# Designing a minibinder for an AraC family regulator

The target is an AraC family transcriptional regulator from Paraburkholderia, possibly a single domain of it.

Target sequence: MDDDFETNRRRLVARIARWTGDAEQYRPAIAGLTLHRHTHADSPFDCLMEPAIAVPVQGVKQTWLGPEVYAYDRHRFLLTSLDLPVAMQVAQASLNGERPCNAASF

Starting binder: QTVYDITVKLDEEDLDEDENNPPINVGKKVKMTKRLKRVLRKISRLRVEDDSEIPEDLKEIIKLLYLVVKSKIQ

Here is the predicted structure of the unmutated complex.
């Protein structure tokens, strides 16, 4: 386990928490940057995902593209390069990065 | 437990023009490619929309985001 990574990750979590407060989303006046906070596992929701990198720092997210599911956590990221019609779901997660629970096998 | 994540929108100049790259990817230990170098460059160059001074706390978020993403790639 890389101590620098965990230190930087925890510091990042703390700063995101300060900026979001009780809100689920905060868009600072920095183009293209959005901070997200989720306290509950939500039902999947549909959206058109613009090209982006999504970087979990705590917890697990799942993104569905048709029948395909992509799970990503503090050790991974999601990178998209086209507008994609996806469904997204925030899942309950452990900080120790154990296998995520999901509807499909990886 | 609370889930936190950050998204950074990518524009055409941030994307790899190599048509062989998949349009959706879950990254882990991945070779440093032009695509990933461009993503890291984008993060390091994030700016306030009106070119005003970035608050110090936001500068720290950008720095930490860069380091975290770099660690996930390597």
């Amino acid at each position: 386990m890389d101590d620098d990574f965990e230190t930087n990750r925890r510091r990042l979590v703390a700063r995101i928490a300060r900026w979001t407060g009780d809100a689920e989303q905060y868009r600072p006046a920095i183009a293209g940057l959005t901070l997200h906070r989720h306290t509950h596992a939500d039902s999947p929701f549909d959206c058109l995902m613009e090209p982006a990198i999504a970087v979990p720092v705590q917890g697990v997210k799942q993104t569905w593209l048709g029948p395909e599911v992509y799970a990503y956590d503090r050790h991974r990221f999601l990178l998209t390069s086209l507008d994609l019609p996806v469904a997204m779901q925030v899942a309950q997660a452990s900080l120790n990065g154990e296998r995520p629970c999901n509807a499909a096998s990886f | 437990q609370t889930v936190y994540d950050i998204t950074v929108k990518l524009d055409e100049e941030d994307l790899d023009e190599d048509e062989n790259n998949p349009p959706i990817n879950v990254g882990k230990k991945v070779k440093m490619t032009k695509r990933l170098k461009r993503v890291l460059r984008k993060i390091s160059r994030l700016r306030v929309e009106d070119d005003s001074e970035i608050p110090e706390d936001l500068k720290e978020i950008i720095k930490l985001l860069y380091l975290v993403v770099k660690s996930k790639i390597q």

Every structure and every change in binding described here comes from computation, not from measurement.

## The first strand and the loops

Step 1 is K28P, and per the model, binding moves upward from the starting design. The lysine, in the loop after the binder's second strand, only grazes target H75 and R76, whereas proline rests against target F77. A compact ring suits an aromatic neighbour and may also stiffen the loop. This variant becomes the current lead.

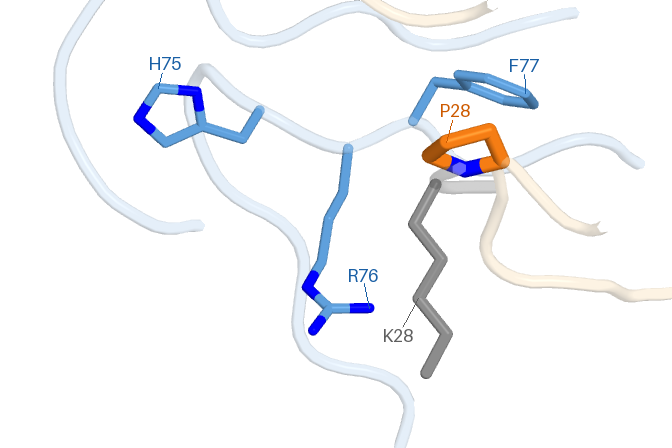
K28P beside target H75, R76 and F77, with the old side chain gray, the new one orange and target residues blue. Throughout, dashed lines are the polar contacts of just the one model drawn; some don't hold up in repeat predictions, and the text doesn't count them.

Step 2, I54L, gives predicted parity with the current lead, which stays. Leucine in this loop reaches target I30 better than isoleucine does, but binder E49 loses its backbone hydrogen bond to target A29. The changes may cancel.

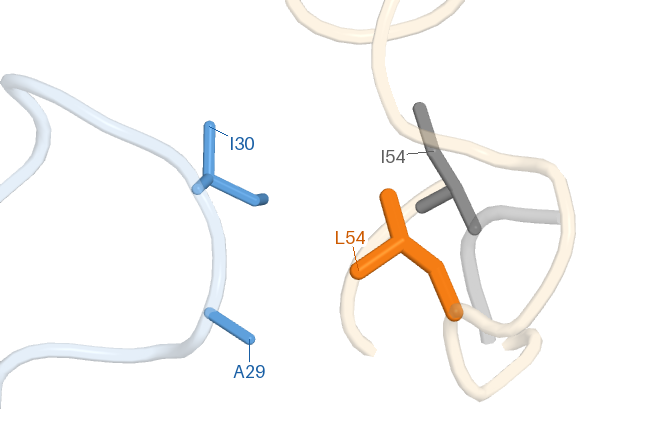
I54L with target A29 and I30.

Step 3 tests I6R, and the calculation suggests far poorer binding. In the first strand, isoleucine sits among target L12, I16 and L35 while its backbone pairs with V55. Arginine keeps no stable contact, the binder shifts, and the strand's start loses hydrogen bonds to target Q58 and H38. This hydrophobic site probably cannot accommodate a long, charged side chain. The edit is dropped.

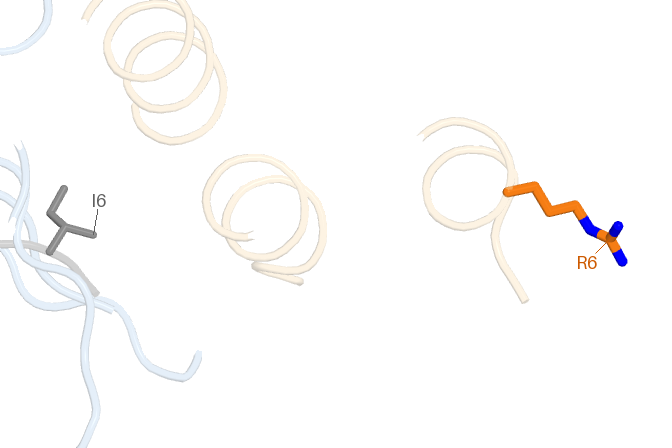
I6R, with the old binder laid onto the new pose and no target residue near enough to draw.

In step 4, the L10I variant's predicted affinity decreases, so leucine stays. Both residues, just past the first strand, hydrogen-bond through the backbone to target P51 and touch P51 and A52. Binder V26 loses target Y72, but the local contacts do not explain the decline.

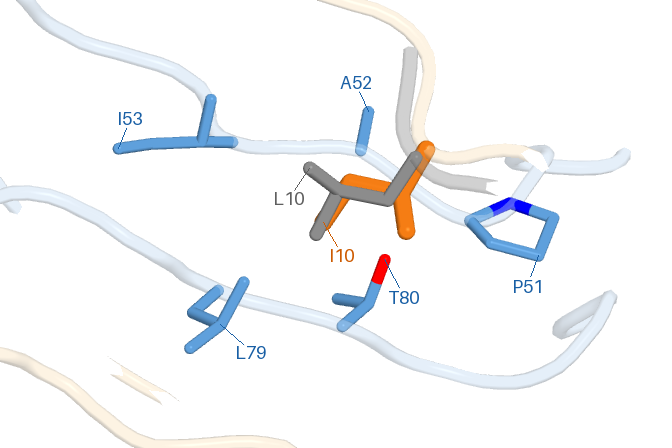
L10I among target P51, A52, I53, L79 and T80.

## The second helix and second strand

Step 5 places S71H in the current lead and leaves modelled binding about where it was. Serine and histidine both touch target F5 from the second helix, so the larger ring finds no new partner. It is not kept.

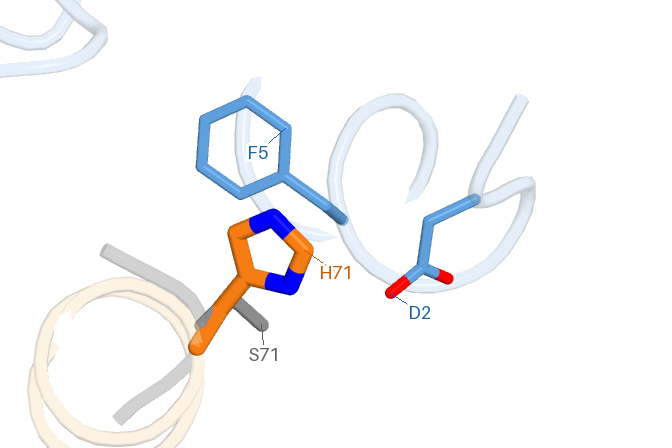
S71H near target D2 and F5.

With Q1N/I24P in step 6, computed binding moves downward. The binder's first residue lets go of target Q58. In the second strand, proline retains target Y70 and L78 but loses T80 and L84, and binder P23 loses its backbone bond to target S81. Proline plausibly distorts the strand, though either edit could be responsible. Both are discarded.

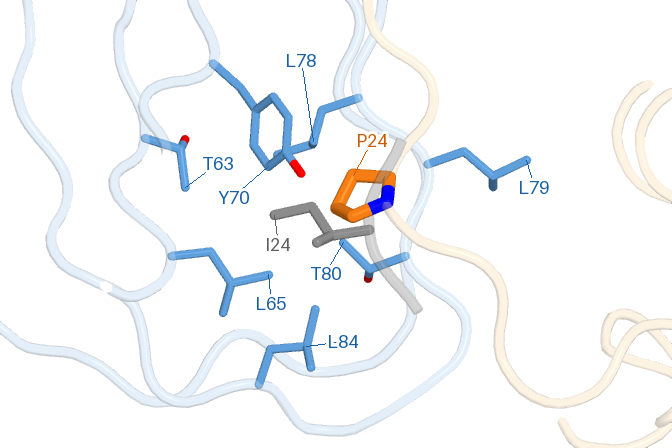
I24P with target Y70, L78, T80 and L84.

Step 7, L15T/G27Q, brings a predicted loss of affinity and is set aside. Threonine in the loop keeps target S81 but gives up P51. Glutamine preserves the second strand's backbone bond to target F77 and leans on its ring, while binder P28 and M32 lose that ring. Crowding may contribute, but the edits are not tested separately.

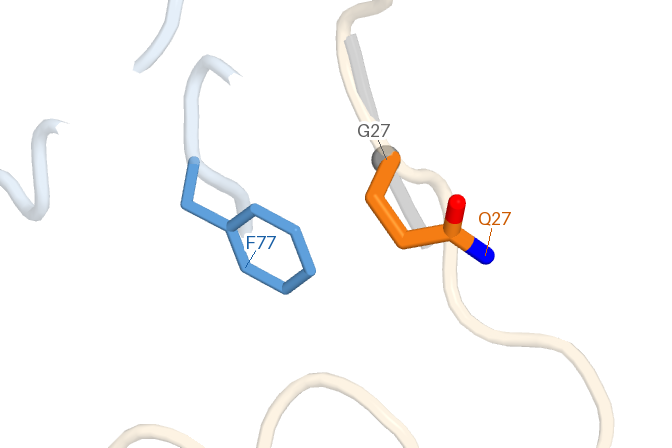
G27Q against target F77.

For step 8, P23M/V68N, the model suggests essentially unchanged binding. Methionine takes over target Y70, L78 and T80 from binder I24, and binder P22 inherits the backbone bond to target S81, as though the segment slides by one residue. In the second helix, asparagine gives up valine's contact with target N8. The hydrophobic patch stays covered, which may explain the tie, and the current lead stands.

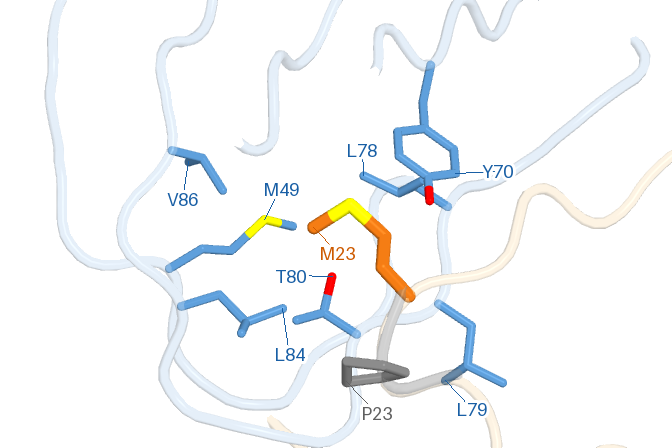
P23M with target Y70, L78, T80 and L84.

In step 9, the V26A variant's expected affinity falls. Valine in the second strand touches target Y70, Y72 and R76. Alanine loses these and meets F77 instead, while binder P23 parts from target S81 and L82. Valine's bulk seems to hold the strand in position, and it is retained.

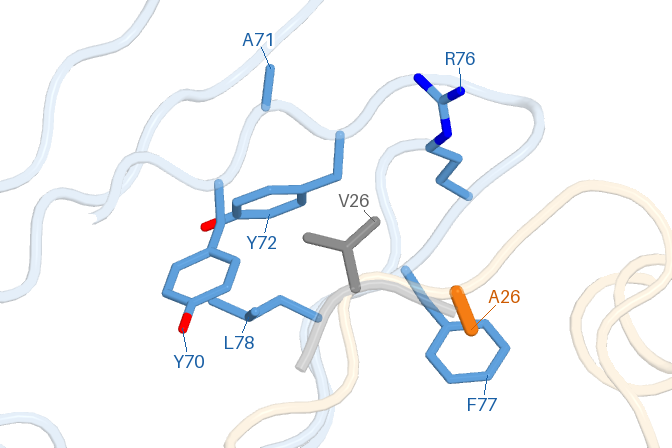
V26A near target Y70, Y72, R76 and F77.

## The helices

Step 10 puts V48W/K72E into the current lead and shifts predicted binding unfavorably. Tryptophan in the first helix adds target I30 to valine's contact with A29. Glutamate in the second helix still touches target H75 and F77 but loses lysine's hydrogen bonds to the backbone of R74 and R76. A carboxylate cannot donate to backbone carbonyls, a likely cost, although tryptophan may share the blame. Neither edit is kept.

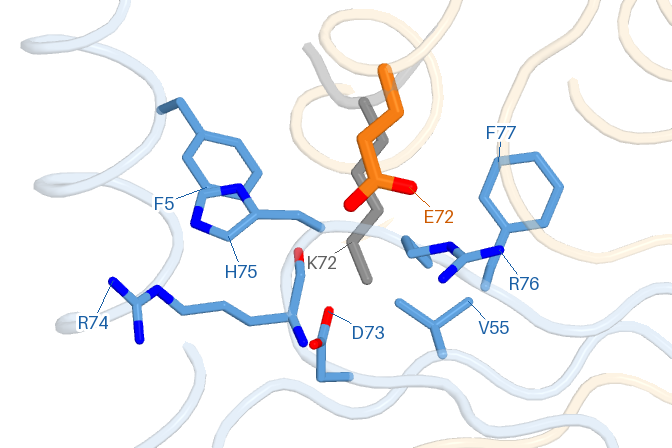
K72E beside target R74, H75, R76 and F77.

After V48A/I62L in step 11, modelled binding moves upward. Alanine loses contact with target A29, while leucine in the second helix settles onto target I30, which isoleucine only brushed. Binder I54 also gains target I30, and binder I6 gains target L33. Closer hydrophobic packing may account for the gain, but neither edit can be credited alone. Both join K28P in the current lead.

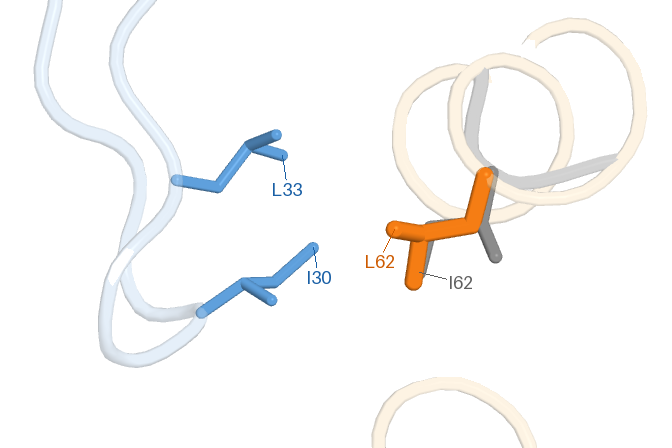
I62L with target I30 and L33.

## The strands and the helix beside them

Step 12, D5S, yields predicted parity and is not adopted. The first strand keeps its backbone bond to target H36, and a hydrogen bond replaces the salt bridge to target K61. A neutral polar partner appears sufficient for that lysine.

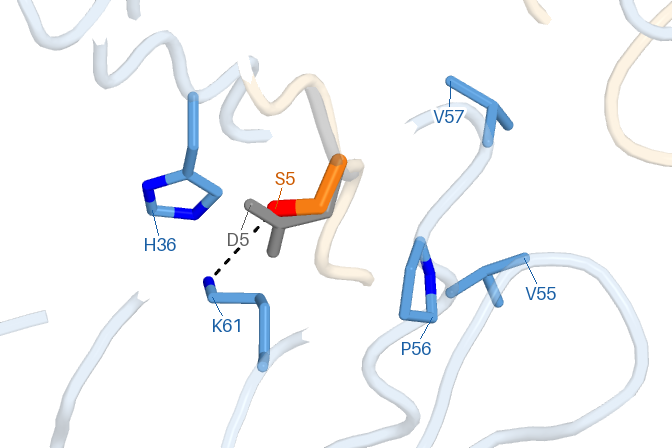
D5S near target H36, P56 and K61.

Modelling G27W in step 13 suggests poorer binding, so glycine stays. The backbone bond to target F77 survives, but tryptophan adds no packing of its own, and binder P28 and M32 lose F77, just as with glutamine. Glycine probably leaves room for these neighbours to reach the ring.

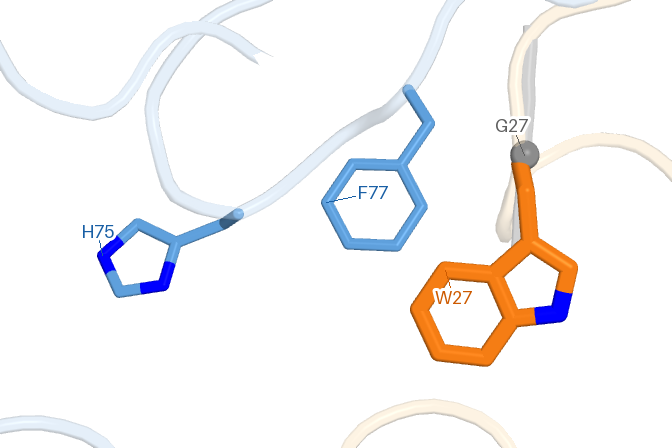
G27W beside target H75 and F77.

In step 14, the I24M/P55A variant's computed affinity decreases. Methionine keeps isoleucine's partners and extends to target T63 and L65. Alanine in the loop loses proline's contact with target W19, and binder I54 leaves target I30. Loosening this loop may outweigh the wider reach, but the effects cannot be separated. The pair is dropped.

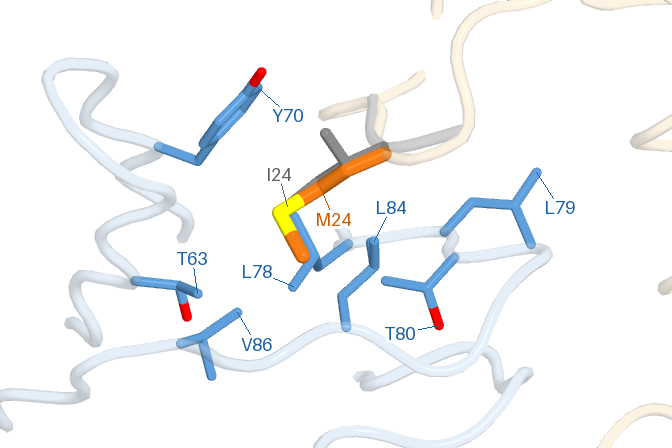
I24M among target T63, Y70, L78, T80 and L84.

Step 15 introduces L65V, which shifts predicted binding unfavorably. Leucine reaches from the second helix to target V55, whereas valine touches target L12 instead. Valine is shorter and less suited to helices, and either property could matter. Leucine remains.

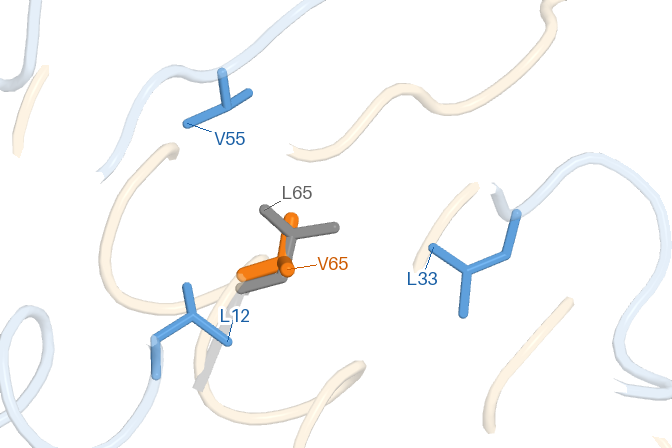
L65V with target L12, L33 and V55.

## The strands and their connecting loop

With L15I in step 16, computed binding moves neither up nor down. Isoleucine keeps both of leucine's partners, target P51 and S81, so either hydrophobic shape seems to serve in this loop. The current lead is unchanged.

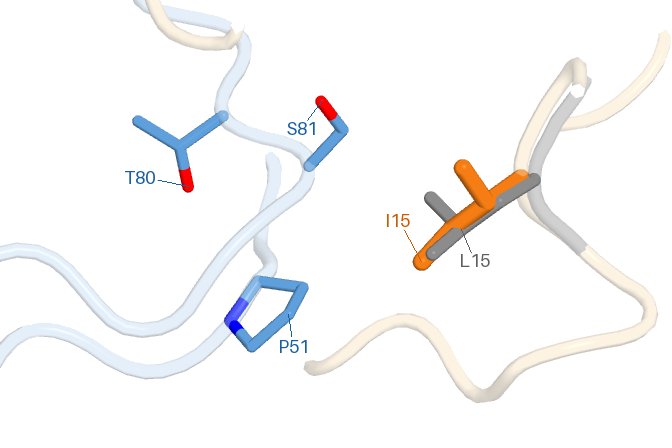
L15I near target P51, T80 and S81.

Step 17, Y4V, gives predicted parity and is not carried forward. Valine loses target A17 and R37 but still packs against V13 and I16 and keeps the first strand's backbone bonds to V57 and Q58. These retained contacts apparently matter more than the aromatic ring.

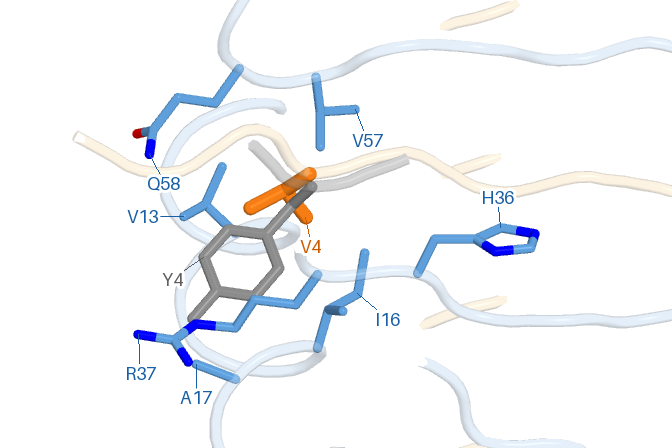
Y4V with target V13, I16, A17, R37, V57 and Q58.

For T7V/N25L in step 18, the model suggests weaker binding, and both edits are discarded. The two strands keep their backbone bonds, to target T34 and L79 respectively. Valine matches threonine's shape but lacks the hydroxyl that bonds to target H36, and leucine gains no packing. The lost bond is a plausible cause, though it is not isolated.

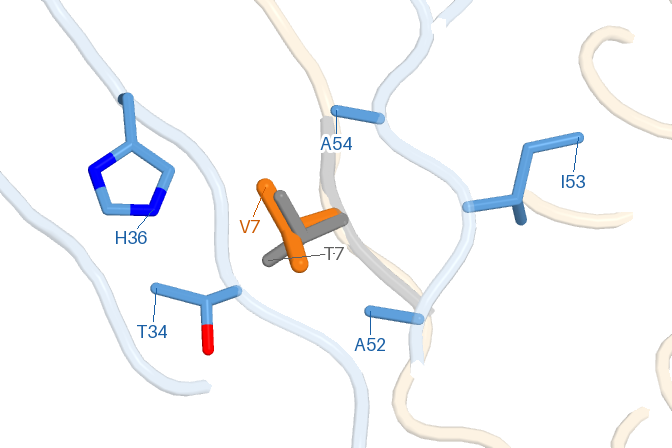
T7V near target T34, H36 and A54.

## The whole interface

The best design carries K28P/V48A/I62L. It is predicted to bind far better than the starting design, with a confidently modelled interface.

Final binder: QTVYDITVKLDEEDLDEDENNPPINVGPKVKMTKRLKRVLRKISRLRAEDDSEIPEDLKEILKLLYLVVKSKIQ

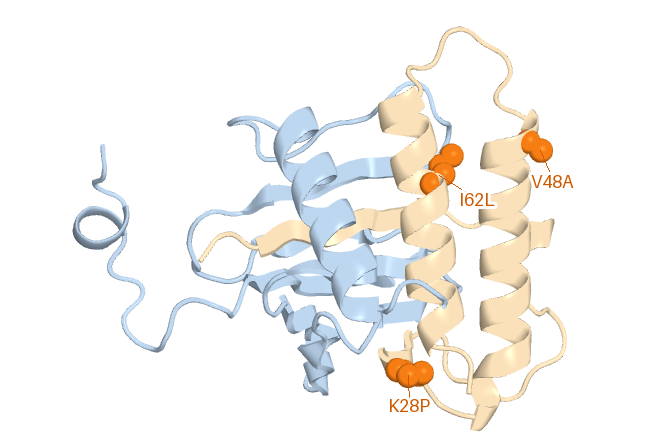
The final complex, with the target pale blue, the binder pale orange and the changed side chains as orange spheres.

The predictions favor a binder that pairs two strands with the target's backbone and fills the adjoining hydrophobic surfaces. In the binder's first strand, position 6 needs a nonpolar side chain for target L12, I16 and L35, and arginine there is the most damaging edit tried. Leucine is preferred to isoleucine at binder position 10, and the hydroxyl of T7 is probably worth keeping. Binder positions 4, 5 and 15 tolerate the substitutions tested, without gain.

Along the binder's second strand, the predictions favor hydrophobic cover for target Y70 and L78, supplied by I24, followed by valine at 26, glycine at 27 and proline at 28 against target F77. Shrinking position 26 or enlarging 27 is best avoided, as is, less certainly, proline at 24.

In the binder's helices, the model prefers leucine at 65 for target V55, and alanine at 48 together with leucine at 62, which meets target I30. More tentatively, it favors keeping binder P55 against target W19 and a hydrogen-bond donor such as binder K72 facing the target backbone at R74.